# Side-chain swaps in a nanobody against a putative pre-16S rRNA nuclease

A helical methionine stood out on the target, a putative pre-16S rRNA nuclease from Candidatus Shapirobacteria, because several side chains of the starting nanobody converged on it. All structures and binding effects described here were computed, and none was measured in a laboratory.

Target sequence, possibly a single domain: MILGIDFGLKRIGLALADQDLVEPFKVVNNSSAGFKKLVEICRQYQISQIVVGLPEGRLVPAVKQFAQKLKRAAGLPVAFQDESLTTQDALAKMIMSGKKQQARRQTDTVAAALILENYLQRTNNV

Starting nanobody: QVQLVESGGGLVQAGGSLRLSCAASGATSTLRLLTWFRQAPGKEREFVAAVLRRGRYTTYLPSVKGRFTISRDNAKNTVYLQMSSLKPEDTAVYYCGGLGIDPYSGGKAELYWGQGTQVTVSS

Computed backbone of the complex, before any changes:
């Protein structure tokens, strides 16, 4: 399986892909406990590759540091997929409804799924 | 660029069913998320349902969950909204929407909208 990651300073959104089938998965907190859970997910779901969304701007150093730490801890290859700010805004408009807090968590996992889908489209052409 | 065209709207009695279709054309491989929105007279446009291109993930407006089903046929570039147990408050113009990632715009996200199809549910 391939793991997709939408990194944030407070929350990390996760998605899974099995070949061509991409599914939003869950959110973990960006904390020591959340990181340990993320590494365990990699083992539990037999993840073979990690794809991390690479946003524009100030988060880039934090995302790269996170990706390096995860690569080391999980022992897995990590690839980046560029993620634009307009994608996050468009997604919020398309998936809304409910309360803002509920929408943010749902957006995080779908954002991770879109990161995976873009990566698969670019690398696999299926 | 992507064009979206809705069809299948009409007049139906409360408790009835309709199936809406949305045909996509143009750069359809850029589409990542397909949606349905609706707008009743005098109200704001309201999200109804969404589906991912490469998965089974769907999400629904709570008031339609269990009554409406969004689905997609990628080979036909078509998304569907199966509506059942229709109520008068479901009366609206239904719009197909799409989120695409345009590779020629440096990976910029684009929103696409159809012109809408009228659904009228009589009491």
């Amino acid at each position: 399986m391939i793991l997709g990651i939408d990194f944030g300073l407070k929350r990390i959104g996760l998605a899974l892909a099995d070949q061509d089938l991409v599914e939003p998965f869950k959110v973990v907190n960006n904390s020591s406990a959340g990181f340990k859970k993320l590494v365990e997910i990699c083992r539990q779901y037999q993840i073979s590759q990690i794809v991390v969304g690479l946003p524009e701007g100030r988060l880039v150093p934090a995302v790269k540091q996170f990706a390096q730490k995860l690569k080391r801890a999980a022992g897995l290859p990590v690839a980046f997929q560029d993620e634009s700010l307009t994608t996050q805004d468009a997604l919020a408009k398309m998936i809304m409804s409910g309360k803002k807090q509920q929408a943010r968590r749902q957006t995080d996992t779908v954002a991770a799924a879109l990161i995976l889908e873009n990566y698969l489209q670019r690398t696999n052409n299926v | 660029q992507v064009q979206l065209v809705e069809s299948g709207g009409g007049l139906v009695q409360a408790g009835g069913s309709l199936r809406l279709s949305c045909a996509a054309s143009g750069a359809t491989s850029t589409l990542r998320l397909l949606t349905w929105f609706r707008q009743a007279p005098g109200k704001e446009r309201e999200f109804v349902a969404a589906v991912l291109r490469r998965g089974r993930y769907t999400t629904y407006l709570p008031s339609v969950k269990g009554r409406f089903t969004i689905s997609r046929d990628n080979a036909k570039n078509t998304v569907y909204l199966q509506m059942s147990s229709l109520k008068p408050e479901d009366t609206a113009v239904y719009y197909c929407g799409g989120l695409g990632i345009d590779p020629y715009s440096g990976g910029k996200a684009e929103l696409y909208w159809g012109q809408g199809t009228q659904v009228t549910v009589s009491s």

Numbering ran sequentially along each chain, not by an antibody scheme. The methionine, target M94, lay against binder T35, F37, F47, L99, L111 and W113. Each variant carried one swap in the binder and was compared with the current lead, initially the starting nanobody.

## R54K

R54K in CDR2 lowered predicted affinity. The arginine had formed salt bridges with target D20 and E117 and hydrogen bonds to target Q121 and the V126 backbone. The variant could not be placed reliably. Lysine keeps the charge, but its single amino group probably could not bridge so many partners.

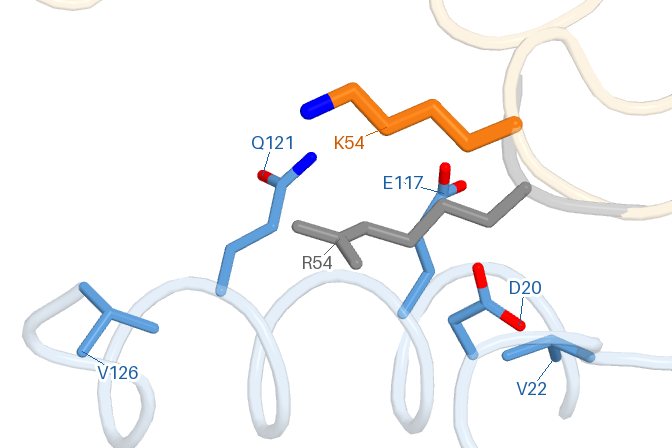
Binder R54K near target D20, E117 and Q121, with the old side chain in gray, the new one in orange and target residues in blue. The close-ups each come from a single predicted structure, whose polar contacts are dashed; the description keeps to bonds found in a majority of the models.

## Y57K

Predicted affinity also fell with Y57K. This CDR2 tyrosine had rested on target P24 and V110 and hydrogen-bonded to target Q106. The lysine variant's pose was uncertain, but a flexible, charged chain seemed a poor substitute for a ring on that nonpolar patch.

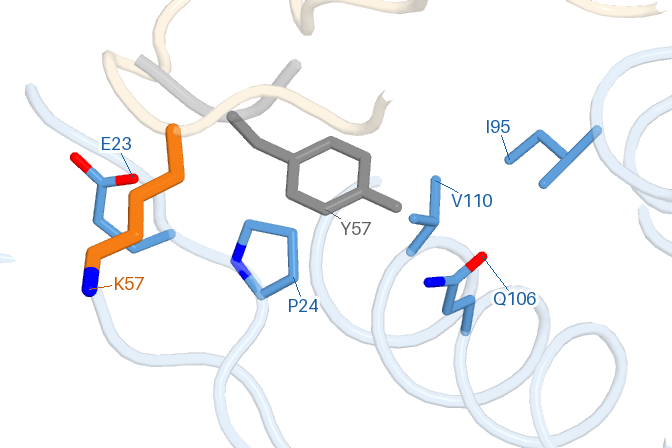
Binder Y57K near target P24, Q106 and V110.

## G55Y

G55Y reduced predicted affinity. The CDR2 glycine had only grazed target L21, V22 and E23, and no dependable pose emerged with tyrosine. The ring may have crowded that strand, or the loop may have needed glycine's flexibility.

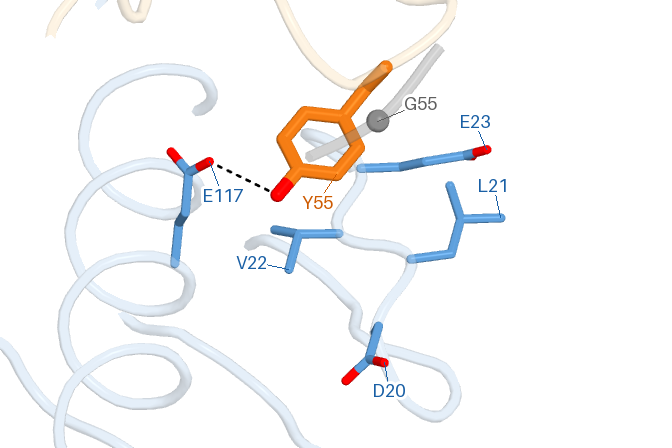
Binder G55Y near target L21, V22 and E23.

## A109I

With A109I in CDR3, predicted affinity dropped. Alanine had nestled against target T86 and T87, with a backbone hydrogen bond to T86. The variant's placement was unresolved, though a branched side chain could have pushed that backbone away from the helix.

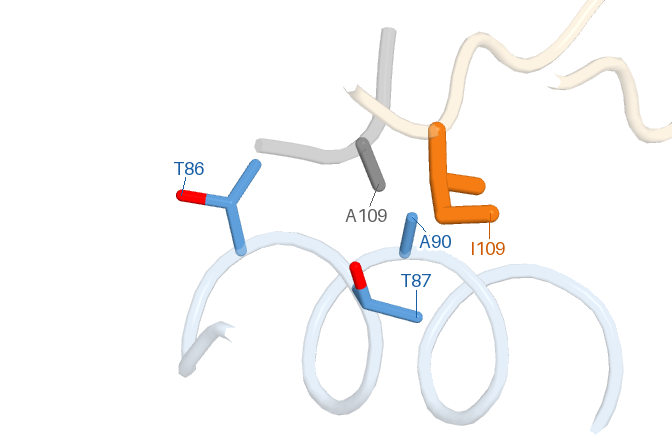
Binder A109I near target T86, T87 and A90.

## R56G

R56G left predicted affinity about unchanged, and the swap was not kept. The CDR2 arginine had bonded to target E23 through its backbone, which glycine could in principle do too. That explanation remained tentative because the variant lacked a reliable pose.

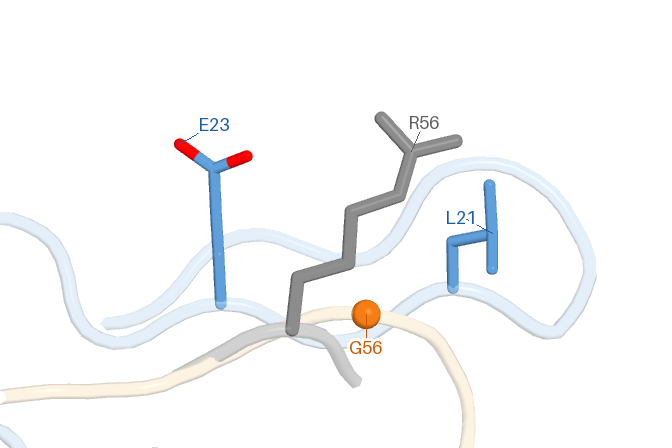
Binder R56G near target L21 and E23.

## L99R

L99R caused a fall in predicted affinity. The CDR3 leucine had covered target A90, L91 and M94. The new contacts could not be established, but burying a charge on this hydrophobic helix face would likely be costly.

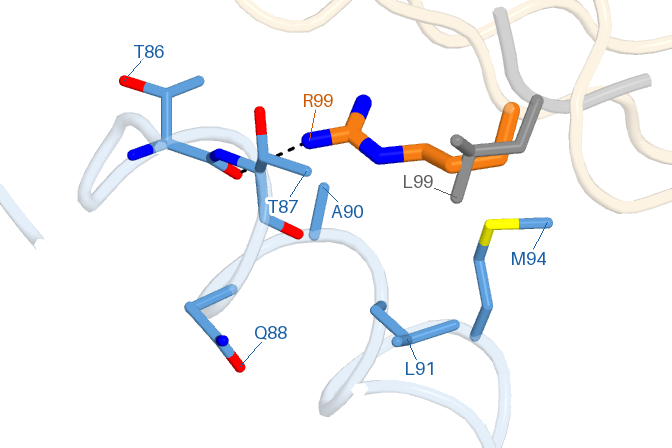
Binder L99R near target A90, L91 and M94.

## G107Y

Predicted affinity rose sharply with G107Y, and the variant became the current lead. Glycine at this CDR3 position had merely brushed target S84 and T87. Tyrosine hydrogen-bonded to target Q81 and lay against target D82, E83 and N118, apparently filling unused surface. Elsewhere, binder R32 traded packing on target E117 and Q121 for a hydrogen bond to Q121, and binder R54 lost its backbone bond to E117.

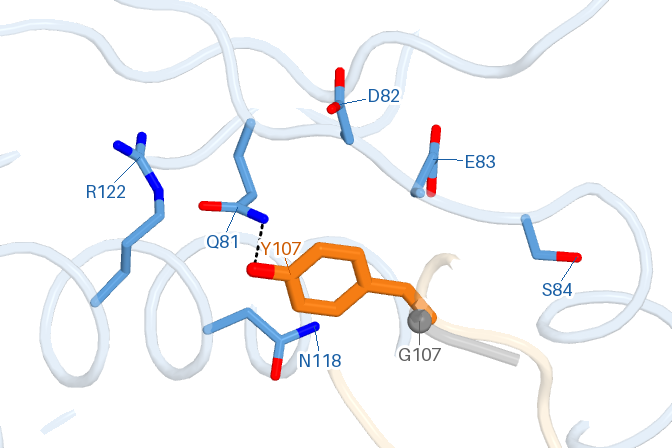
Binder G107Y near target Q81, D82, E83 and N118.

## L99P

L99P sent predicted affinity steeply down, and the variant had no trustworthy pose. Proline lacks leucine's reach toward target A90, L91 and M94 and may have distorted CDR3. Together with the arginine result, this suggested a need for a sizeable nonpolar side chain.

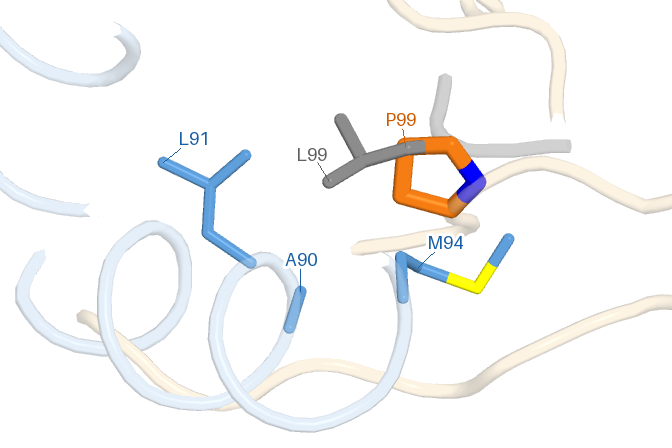
Binder L99P, laid onto the earlier design's pose, near target A90, L91 and M94.

## Y107R

A large fall in predicted affinity followed Y107R. Arginine formed salt bridges with target E56 and D82 and a backbone hydrogen bond to target S84, but gave up tyrosine's contacts with target Q81, E83 and N118. Binder F47 also left target S97. Charge pairing on an exposed surface apparently did not make up for the ring's fit.

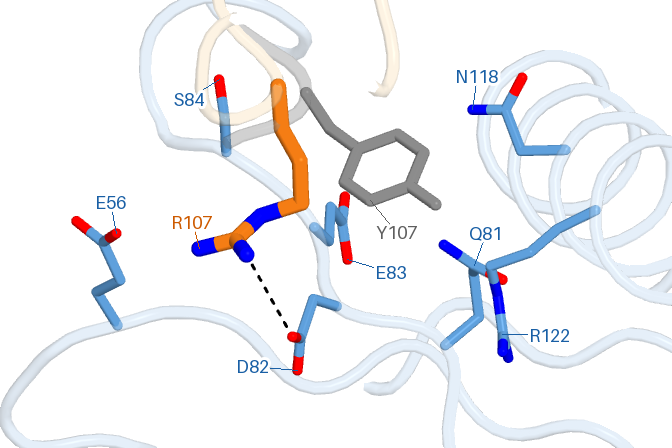
Binder Y107R near target E56, Q81, D82 and S84.

## Y107W

Y107W likewise cut predicted affinity substantially. Tryptophan leaned on target Q81, N118 and R122 and bonded to target S84 through its backbone. The Q81 hydrogen bond and the packing on target D82 and E83 disappeared, as did the contact of binder F47 with target S97. The position seemed to favor tyrosine's particular shape and hydroxyl over aromatic bulk alone.

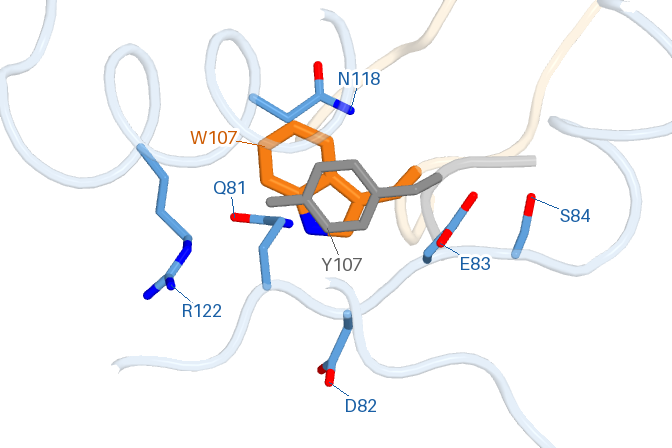
Binder Y107W near target Q81, S84, N118 and R122.

## T59Q

T59Q raised predicted affinity and joined G107Y in the current lead. Threonine at this CDR2 position had hydrogen-bonded to target Q106. Glutamine kept that bond and also lay against Q106, while binder R56 gained packing on target E23. The longer polar side chain probably closed a gap.

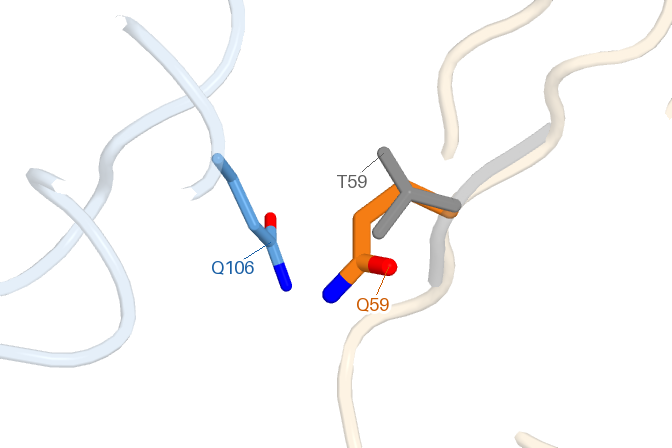
Binder T59Q beside target Q106.

## S29L

Predicted affinity fell heavily with S29L. The CDR1 serine had made no lasting contact with the target, and the leucine variant could not be positioned with confidence. The contacts did not explain the loss.

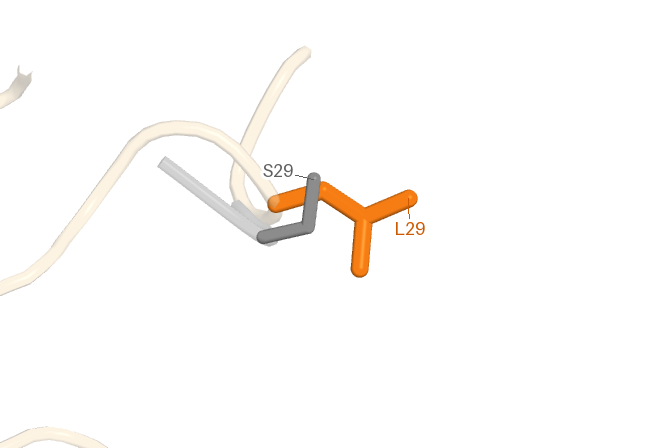
Binder S29L, with no target residue close enough to be drawn.

## A109Y

A109Y produced a steep decline in predicted affinity. In the current lead, alanine still held its backbone hydrogen bond to target T86, whereas the tyrosine variant's pose was uncertain. Both larger residues tried here had fared worse, suggesting little room beside the helix.

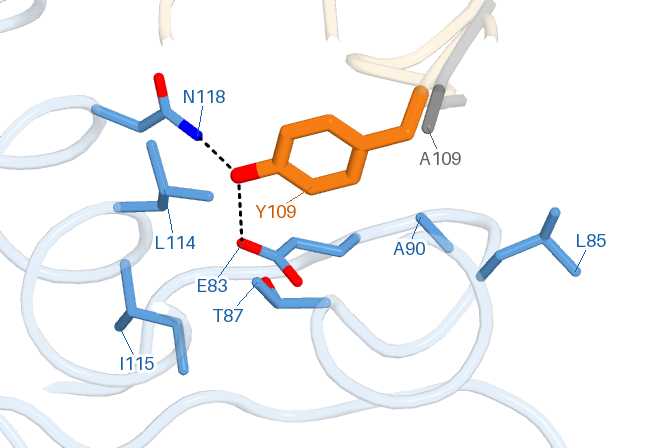
Binder A109Y near target E83, L85, T87 and A90.

## R32T

R32T lowered predicted affinity markedly. The CDR1 arginine had lain along target L114 and hydrogen-bonded to target Q121, while threonine only skimmed target L114, E117 and N118, probably for lack of reach. Binder L33, R56 and Y107 also lost packing on target I95, E23 and N118, respectively. New hydrogen bonds from binder R53, R54 and R56 evidently did not compensate.

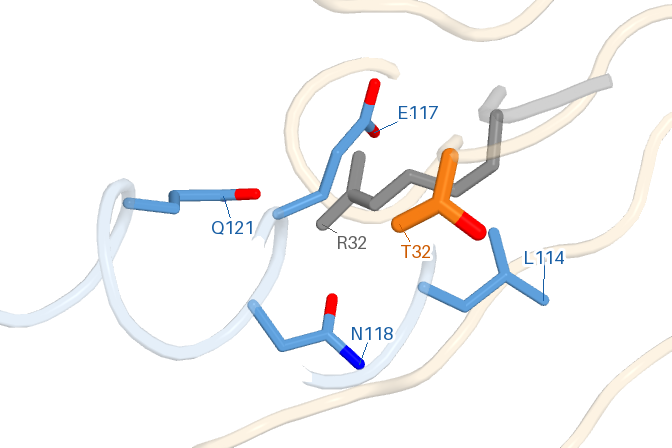
Binder R32T near target L114, E117, N118 and Q121.

## R53W

With R53W, predicted affinity rose, and the swap was added to the current lead. Neither residue at this CDR2 position touched the target consistently. However, the backbone of binder S29 gained a hydrogen bond to target Q121, binder L33 settled onto target M94, and binder T35 bonded to the M94 backbone. The effect was probably indirect, perhaps through a repositioning of CDR1.

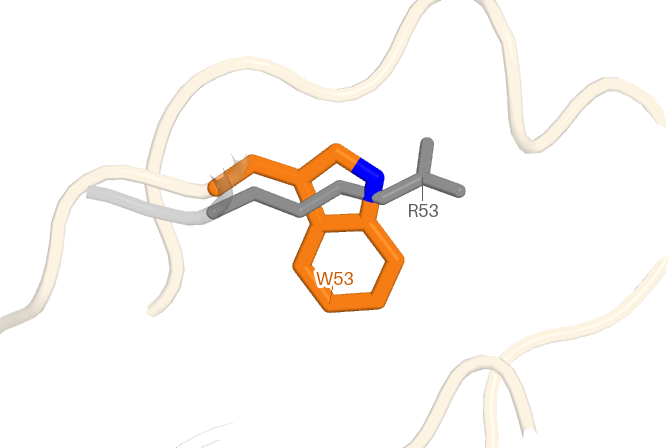
Binder R53W, with no target residue close enough to be drawn.

## L52T

Predicted affinity dropped sharply with L52T. The CDR2 leucine had sat against target P24, and the shorter, more polar threonine made no stable contact. Binder R56 lost its hold on target V22 and E23, and binder R32 left target E117, although binder Y107 gained a backbone bond to target S84. Leucine may have helped seat CDR2 against the strand.

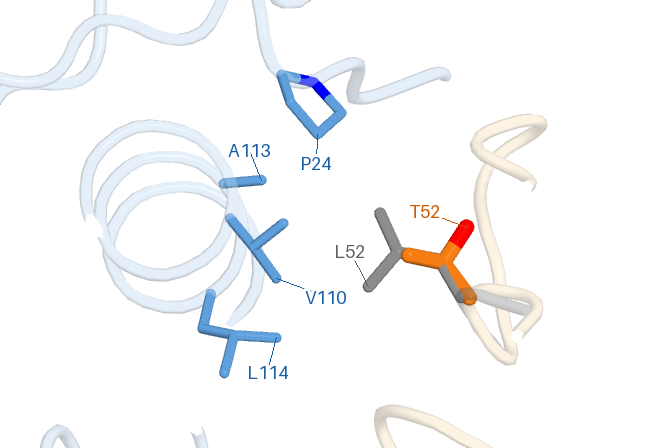
Binder L52T near target P24, V110, A113 and L114.

## Q59T

Reverting with Q59T made predicted affinity fall. In the current lead, glutamine had bonded to target Q106 and also reached target M96, packing against it and hydrogen-bonding to its backbone. Threonine kept only the Q106 bond. Binder R32 gained a salt bridge to target E117, but binder S29, L33 and R54 lost contacts with target Q121, M94 and E117, respectively. This again pointed to the value of glutamine's length.

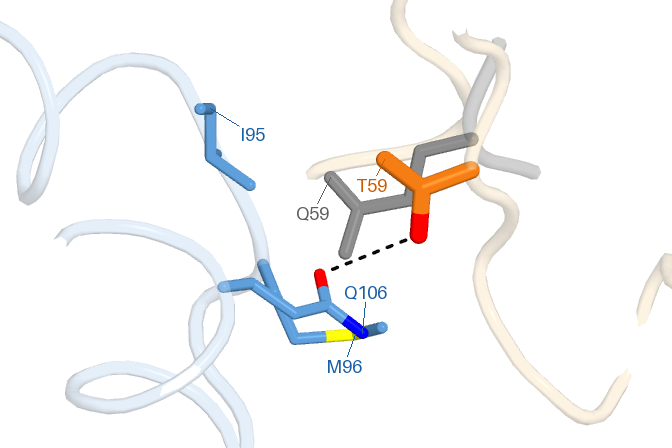
Binder Q59T near target I95, M96 and Q106.

## The resulting design

The best design overall carried R53W/T59Q/G107Y. Its predicted affinity was far above that of the starting nanobody, and its interface was modelled with confidence.

Final nanobody: QVQLVESGGGLVQAGGSLRLSCAASGATSTLRLLTWFRQAPGKEREFVAAVLWRGRYTQYLPSVKGRFTISRDNAKNTVYLQMSSLKPEDTAVYYCGGLGIDPYSGYKAELYWGQGTQVTVSS

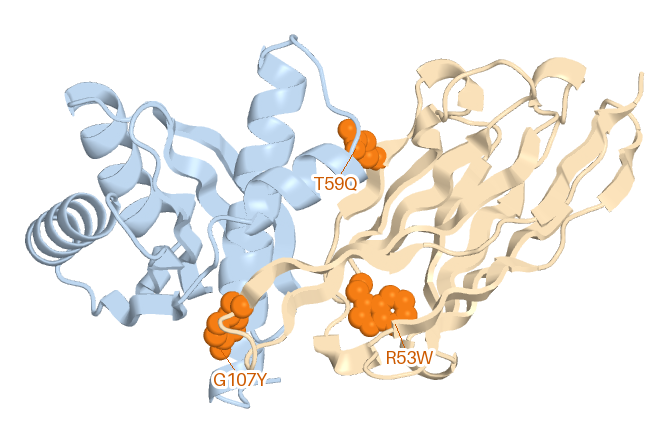
The whole final complex, with the target in pale blue, the binder in pale orange and the side chains that differ from the start as orange spheres.

## What the target wants from a binder

The predictions favored a largely nonpolar cradle around target M94, built from binder L33, T35, F37, L99, L111 and W113. Of these, only L99 was varied, and it tolerated neither arginine nor proline. Target P24 favored nonpolar cover from binder L52 and the ring of Y57.

At the polar edges, the predictions favored side chains with the right reach: binder Y107 for target Q81, D82 and N118, binder Q59 for target M96 and Q106, and binder R32 for target L114 through Q121. Arginine also outperformed lysine at binder position 54, although its early salt bridges were absent from the final model. Away from direct contact, binder W53 and S29 were preferred over the alternatives tried.

The changes to avoid, according to these predictions, were added bulk at binder positions 55 and 109, shorter side chains at 32, 52 and 59, and positive charge at 57, 99 or 107, even where it created salt bridges.